# Nanobody mutations against a Chitinophagaceae Smr/MutS family protein

The starting design is a 125-residue nanobody set against a strand and a neighbouring helix of an Smr/MutS family protein from a Chitinophagaceae bacterium. All structures and binding outcomes here are computed, not measured.

Target: MGKIKIDLHDIYNNSRAIESVLQQAFNDAIAKKIKEIEIIPGKGSGQLKKKVQRFLQRPDIKKQYHRIENDAKNFGRLFVYFKF

Starting nanobody: QVQLQESGGGLVQAGGSLRLSCAASGHTDSIYAIGWFRQAPGKEREFVGAIRRFDGSTSYADSVKDRFTISRDNAKNTVYLEMNNLKPEDTAVYYCAAAVTYLFNVGRESRYDYWGQGTQVTVSS

This is the structural model for those sequences.
Amino acid sequence: MGKIKIDLHDIYNNSRAIESVLQQAFNDAIAKKIKEIEIIPGKGSGQLKKKVQRFLQRPDIKKQYHRIENDAKNFGRLFVYFKF
Amino acid sequence: QVQLQESGGGLVQAGGSLRLSCAASGHTDSIYAIGWFRQAPGKEREFVGAIRRFDGSTSYADSVKDRFTISRDNAKNTVYLEMNNLKPEDTAVYYCAAAVTYLFNVGRESRYDYWGQGTQVTVSS
Repeated sequence: MGKIKIDLHDIYNNSRAIESVLQQAFNDAIAKKIKEIEIIPGKGSGQLKKKVQRFLQRPDIKKQYHRIENDAKNFGRLFVYFKF
Repeated sequence: QVQLQESGGGLVQAGGSLRLSCAASGHTDSIYAIGWFRQAPGKEREFVGAIRRFDGSTSYADSVKDRFTISRDNAKNTVYLEMNNLKPEDTAVYYCAAAVTYLFNVGRESRYDYWGQGTQVTVSS
């Protein structure tokens, strides 16, 4: 499987839990050389997307991935791509 | 398209031990966690324990902590629930379940996508 899927529905209002899940998923992707993380935000929450973007913009995180894609047609899903 | 089959249930006397197996087939590489749940007659289904795929970390409900152990055999795509010092209140149908989405809370049953059919464990006094 070349993709990690994260659904943040249950923790959309918990910044610490969101950061913890994202950090663990990044650690797992790098350890297993998984090229893609798909992040599924909860419906109707722009604040959730802001929290995810803040995580992705951390300097230590930015150097770990290759690029980000934002698919507004799929309810604002975010895709993180790695190069190994 | 993940299939799960529990086995190893049965009748055991209080204080005894039993090992359940959860054999996974199909798209097993998509599994991020295997959880064990149980449902006693007249009660809601409750979390027993879980194991995460990537780091192998385990979590347990307080009622079974120190008595139950979850382990896995990745070559066989099988997760085990070792139950020791069994009590009559452990009597239930035990289910394994697979999550194919990364989970923050492994004890939340609504986040598990695939379920086995269950195996009966009966602990007699």

Numbering is sequential along each chain and follows no antibody scheme. In the binder's CDR3, T101 and Y102 lie along the target strand (I4 to D7), with Y102 also reaching helix residues Q24 and D28. F104 covers target I11, A17 and V21. R108 forms a salt bridge with target D10, and R111 with D7 and D10. Binder Y32 (CDR1) meets target K3 and I4, while binder F54 (CDR2) rests against target I4, D28, K32 and I34.

Every mutation is in the binder. Each design is built on and compared with the reference, the best design so far.

## 1. A99L

A99, in CDR3, has no steady target contact. Leucine is predicted to strengthen binding, and this design becomes the reference.

L99 makes no steady contact either, but its neighbours shift. Y102 adds a backbone hydrogen bond with target D7 and packing against D28. F54 trades target I4 for N27, and binder Y32 leaves K3 and I4. The larger side chain may reseat the loops.

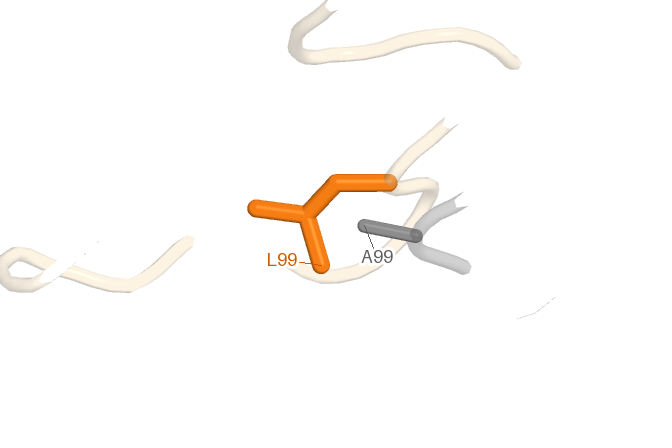
A99L, with no target residue close enough to draw; close-ups show old side chains in gray, new ones in orange and target residues in blue. Here and below, any dashes link polar atoms that lie close in one sampled model; the text counts only contacts that most of the models share.

## 2. Y32N and Y102H

Binder Y32 now only grazes target Q24. Y102 nestles among target I4, I6, A25 and D28, hydrogen-bonds to D28, and pairs its backbone with K5 and D7. The pair of mutations scores far below the reference.

No reliable binding pose emerges. Shrinking Y102 is a plausible cause, but the two effects cannot be separated.

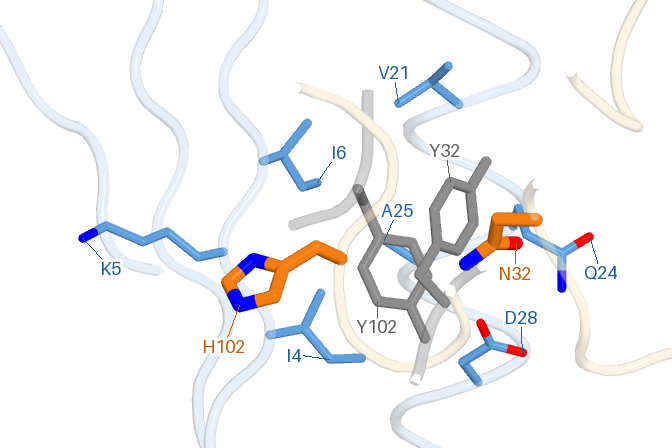
Y32N and Y102H with target I4, K5, I6, V21, Q24, A25 and D28.

## 3. Y102N

Only the tyrosine between the target's strand and helix changes. The modelled interface deteriorates sharply.

The binder's placement becomes uncertain. Asparagine can form hydrogen bonds, but probably lacks the reach and surface to span this site.

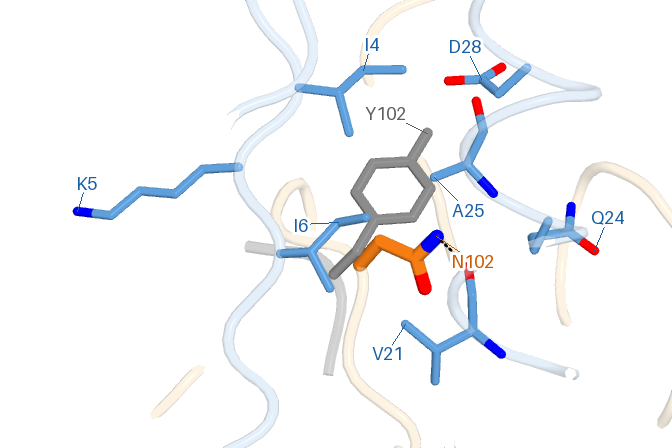
Y102N with target I4 to I6, V21, Q24, A25 and D28.

## 4. S30L

S30, in CDR1, has no steady hold on the target. Leucine leaves predicted binding about the same and is not kept.

L30 finds no lasting partner, and R111 loses its packing against target D7 at no evident cost.

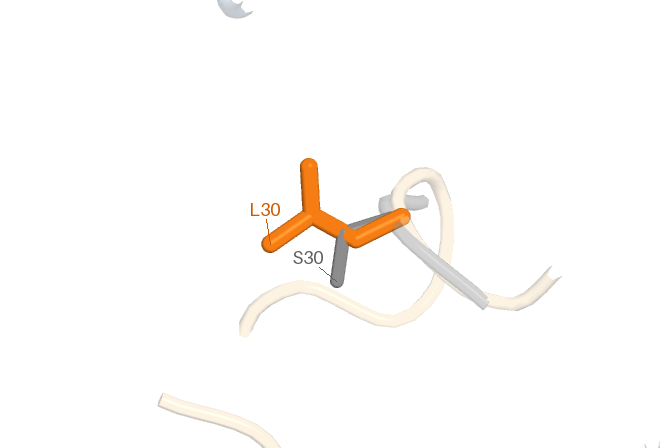
S30L, with no target residue near enough to show.

## 5. R111K

R111 lies against target D7 and forms a salt bridge with it. Lysine scores level with the reference, so arginine stays.

K111 keeps the bridge without the packing, suggesting that either positive side chain serves.

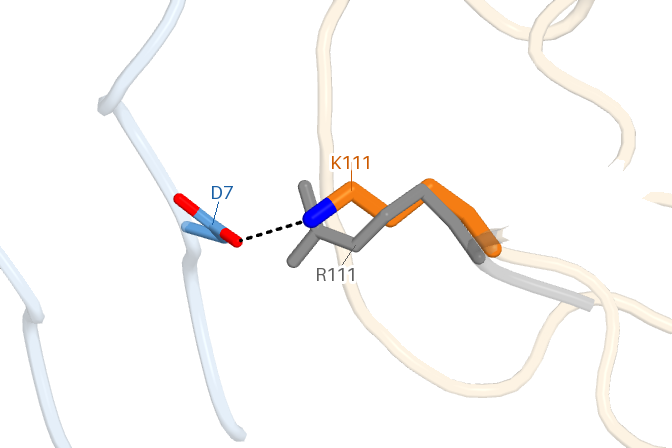
R111K beside target D7.

## 6. T101S and Y102W

T101 leans on target K5, next to Y102 and its bond to D28. The result is a large predicted loss.

The complex has no dependable pose. Serine removes a methyl group and tryptophan replaces the phenol with a bulkier ring, so either could disturb the strand pairing.

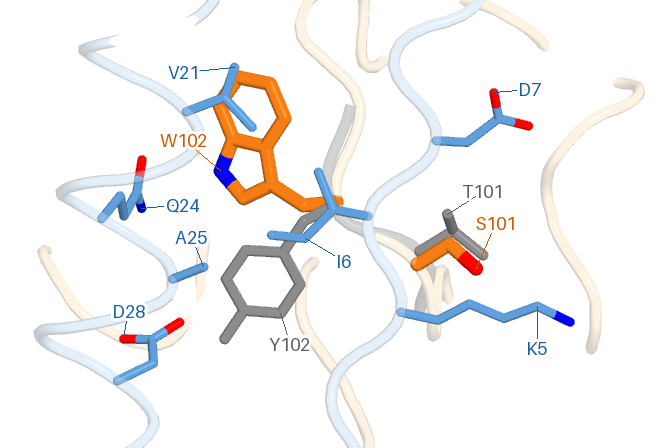
T101S and Y102W with target K5 to D7, V21, Q24, A25 and D28.

## 7. D55T and R111N

D55, in CDR2, brushes target Q24, while R111 pairs with D7. Together the mutations are predicted to weaken binding.

The pose is uncertain. Neutral asparagine cannot keep the salt bridge that lysine preserved, although D55T may also contribute.

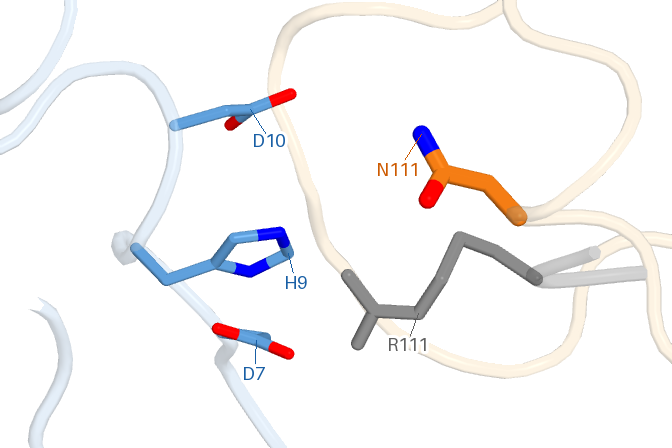
R111N with target D7, H9 and D10.

## 8. Y102F

This mutation keeps the ring that contacts target I4, I6 and A25 and removes only its hydroxyl. It is predicted to diminish binding greatly.

No trustworthy pose remains, which suggests that the hydroxyl's bond to target D28 helps anchor the loop.

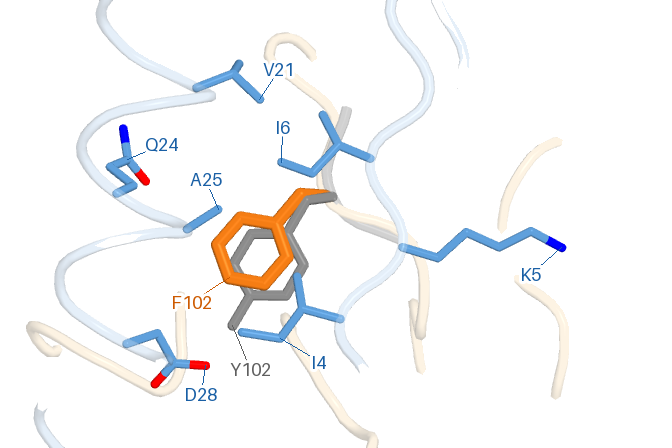
Y102F with target I4 to I6, V21, Q24, A25 and D28.

## 9. I34M

Binder I34, in CDR1, has no steady target contact. Methionine brings no clear predicted change and is not retained.

M34 also stays off the interface, so one hydrophobic residue apparently stands in for the other.

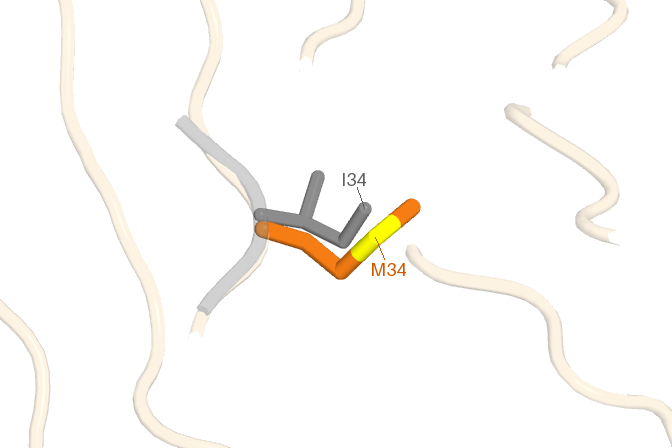
Binder I34M, with no target residue within drawing range.

## 10. R53L and F104Y

R53, in CDR2, lacks steady contacts, while F104 covers target I11, A17 and V21. The modelled interface improves, and both mutations enter the reference.

Y104 covers the same hydrophobic patch, L53 stays clear of the target, and R111 loses its packing against D7. These contacts do not explain the gain, and neither mutation can be credited alone.

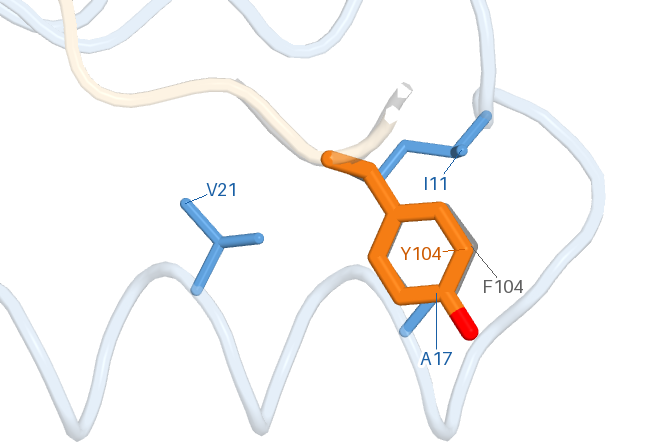
F104Y against target I11, A17 and V21.

## 11. D29S and Y102H

Binder D29, in CDR1, makes a backbone hydrogen bond to target K32, and Y102 still spans strand and helix. This design scores below the reference.

S29 keeps its bond. H102 retains the strand pairing and the hydrogen bond to target D28 but no longer packs against that residue, so its smaller ring may fit less well.

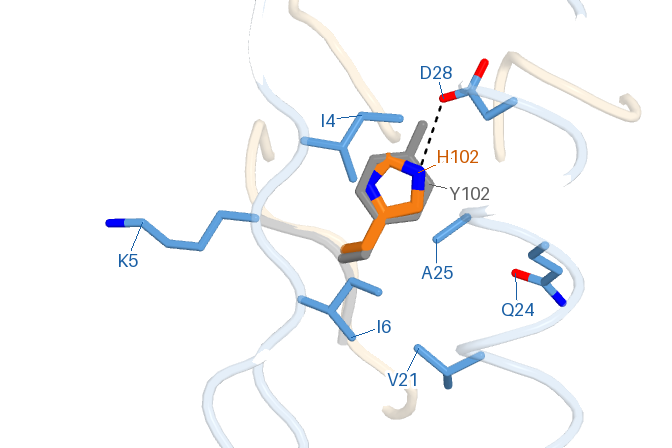
Y102H with target I4 to I6, V21, Q24, A25 and D28.

## 12. F54V

F54 lies on the target helix at Q24, N27 and D28. Valine is predicted to boost binding and is carried forward.

V54 keeps Q24 and D28 and gives up N27. A compact side chain may sit more easily on this polar surface than a phenyl ring.

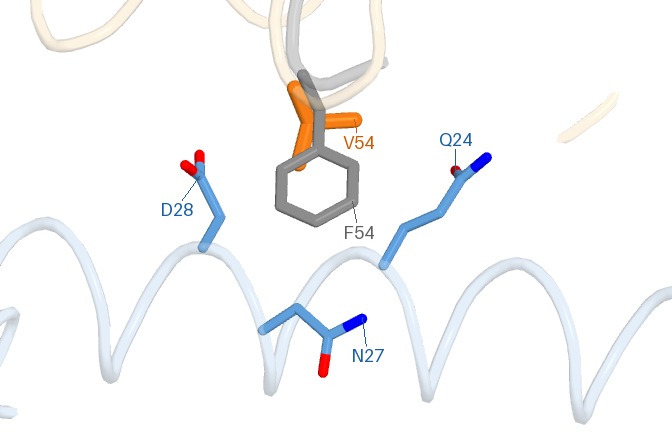
F54V with target Q24, N27 and D28.

## 13. S30L and Y102H

S30 has no steady partner, while Y102 holds target I4 to D7, A25 and D28. The combination gives a predicted loss.

L30 stays off the target and H102 retains all of tyrosine's contacts, leaving the loss unexplained by contacts alone. Since S30L was neutral by itself, histidine is the likelier cause.

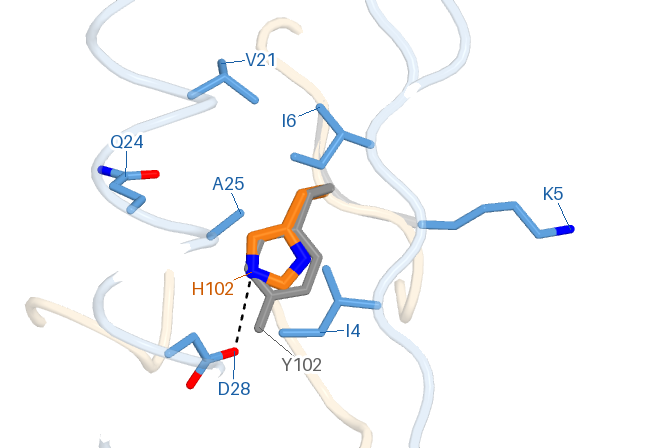
Y102H among target I4 to I6, V21, Q24, A25 and D28.

## 14. T101L and L103M

T101 rests on target K5, and L103 lightly touches D7 and V21. The design scores above the reference and replaces it.

L101 reaches both K5 and D7, while M103 skims D7, D10 and V21. Broader coverage of the strand may help, though the individual contributions are unknown.

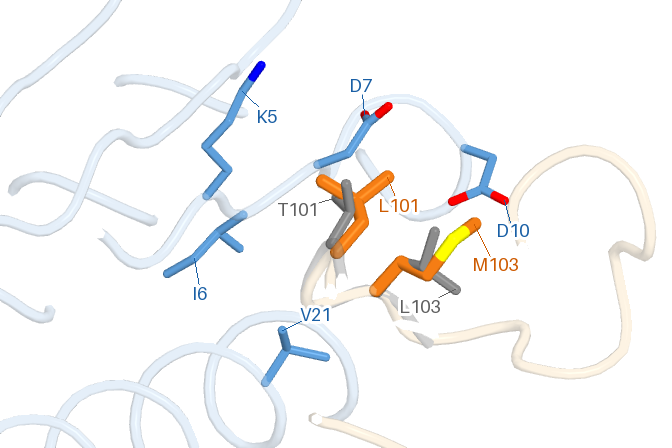
T101L and L103M with target K5 to D7, D10 and V21.

## 15. D29S

Binder D29, with its backbone hydrogen bond to target K32, now changes alone. Predicted binding holds steady, and the reference stands.

S29 preserves the bond, so the negative charge appears dispensable. This points to histidine as the problem in design 11.

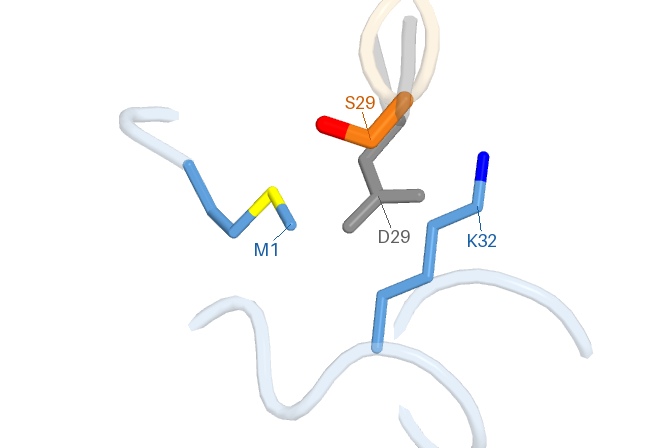
D29S with target M1 and K32.

## 16. S30L

S30 still lacks a steady contact in the current reference. Leucine scores about the same and is set aside.

L30 just reaches target G2, probably too lightly to matter.

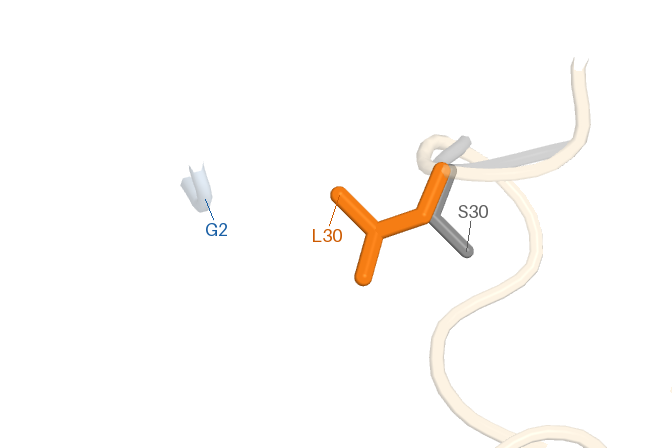
S30L near target G2.

## 17. Y102W

Y102, which packs between strand and helix and bonds to target D28, becomes tryptophan with no accompanying mutation. The modelled interface deteriorates severely.

W102 keeps the strand pairing and adds contact with target Q24, but loses the hydrogen bond to D28. Binder D29 also loses its bond to target K32, and binder Y32 its packing against Q24. The larger ring may displace CDR1 while failing to satisfy D28.

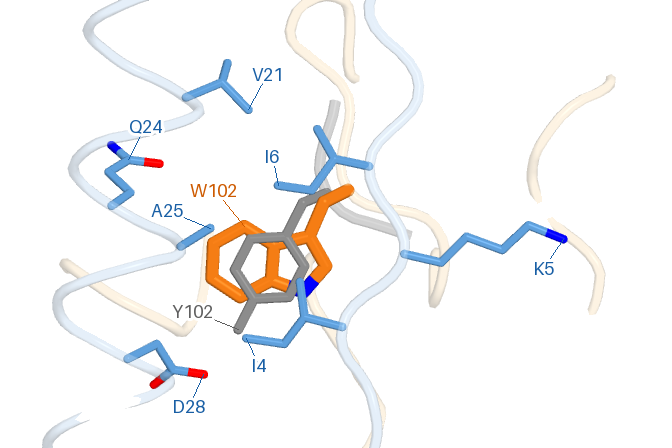
Y102W with target I4 to I6, V21, Q24, A25 and D28.

## 18. Y32K

In this reference, binder Y32 both lies against target Q24 and hydrogen-bonds to it. Lysine is predicted to weaken binding substantially.

The binder cannot be placed with confidence. Lysine lacks the flat ring, and its charge may be unwelcome near target K32.

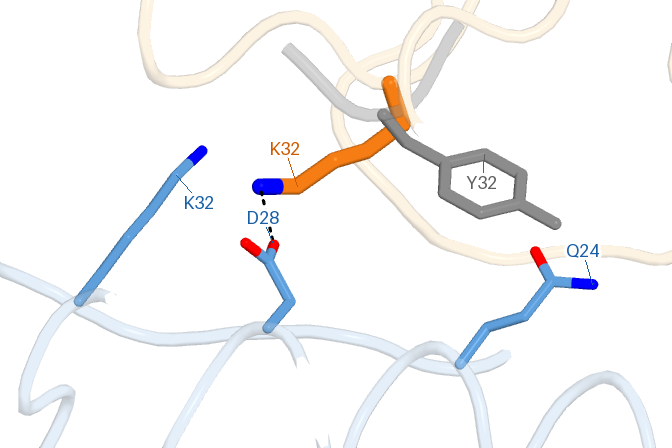
Binder Y32K with target Q24, D28 and K32.

## 19. D29S and S30L

Binder D29 bonds to target K32, and S30 has no steady contact. The pair yields neither a predicted gain nor a loss, and is not adopted.

S29 keeps the backbone bond and L30 remains uninvolved, consistent with their tolerance as single mutations.

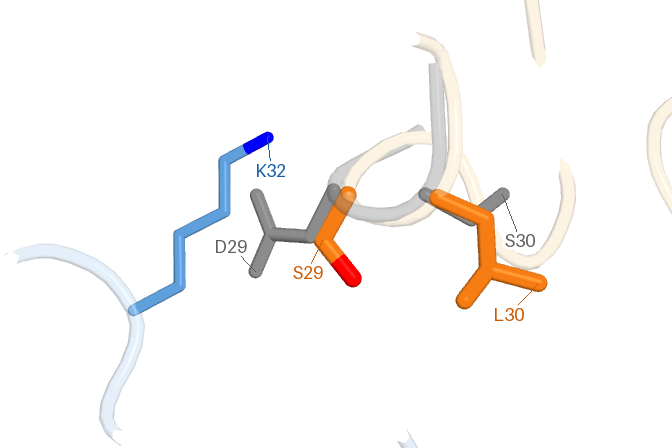
D29S and S30L with target K32.

## The best design and what the target wants

Design 14 is the best overall, carrying R53L, F54V, A99L, T101L, L103M and F104Y. It scores far above the start, with a confidently predicted interface.

Final nanobody: QVQLQESGGGLVQAGGSLRLSCAASGHTDSIYAIGWFRQAPGKEREFVGAIRLVDGSTSYADSVKDRFTISRDNAKNTVYLEMNNLKPEDTAVYYCAALVLYMYNVGRESRYDYWGQGTQVTVSS

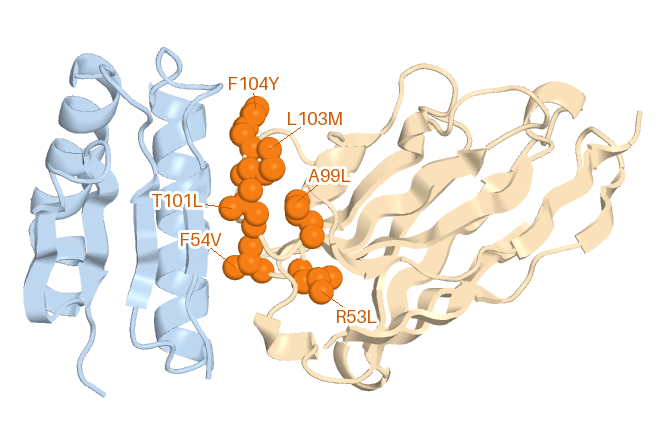
The final complex, with the target in pale blue, the binder in pale orange and side chains that differ from the start as orange spheres.

Above all, the predictions favor tyrosine at binder position 102, with its backbone paired to target K5 and D7, its ring against I4, I6 and A25, and its hydrogen bond to D28. Around it, they favor an aromatic residue at 104 over target I11, A17 and V21, and a positive residue at 111 facing D7. Leucine at 99 helps indirectly, while leucine at 53 and 101 and methionine at 103 are supported only as parts of paired mutations.

On the target helix, the preferred arrangement is a compact valine at binder position 54, with binder Y32 and D55 hydrogen-bonding to Q24. Binder positions 29, 30 and 34 tolerate the substitutions tried without predicted benefit.

The predictions argue against asparagine, histidine, phenylalanine or tryptophan at 102 and lysine at 32, and more tentatively against removing the charge at 111.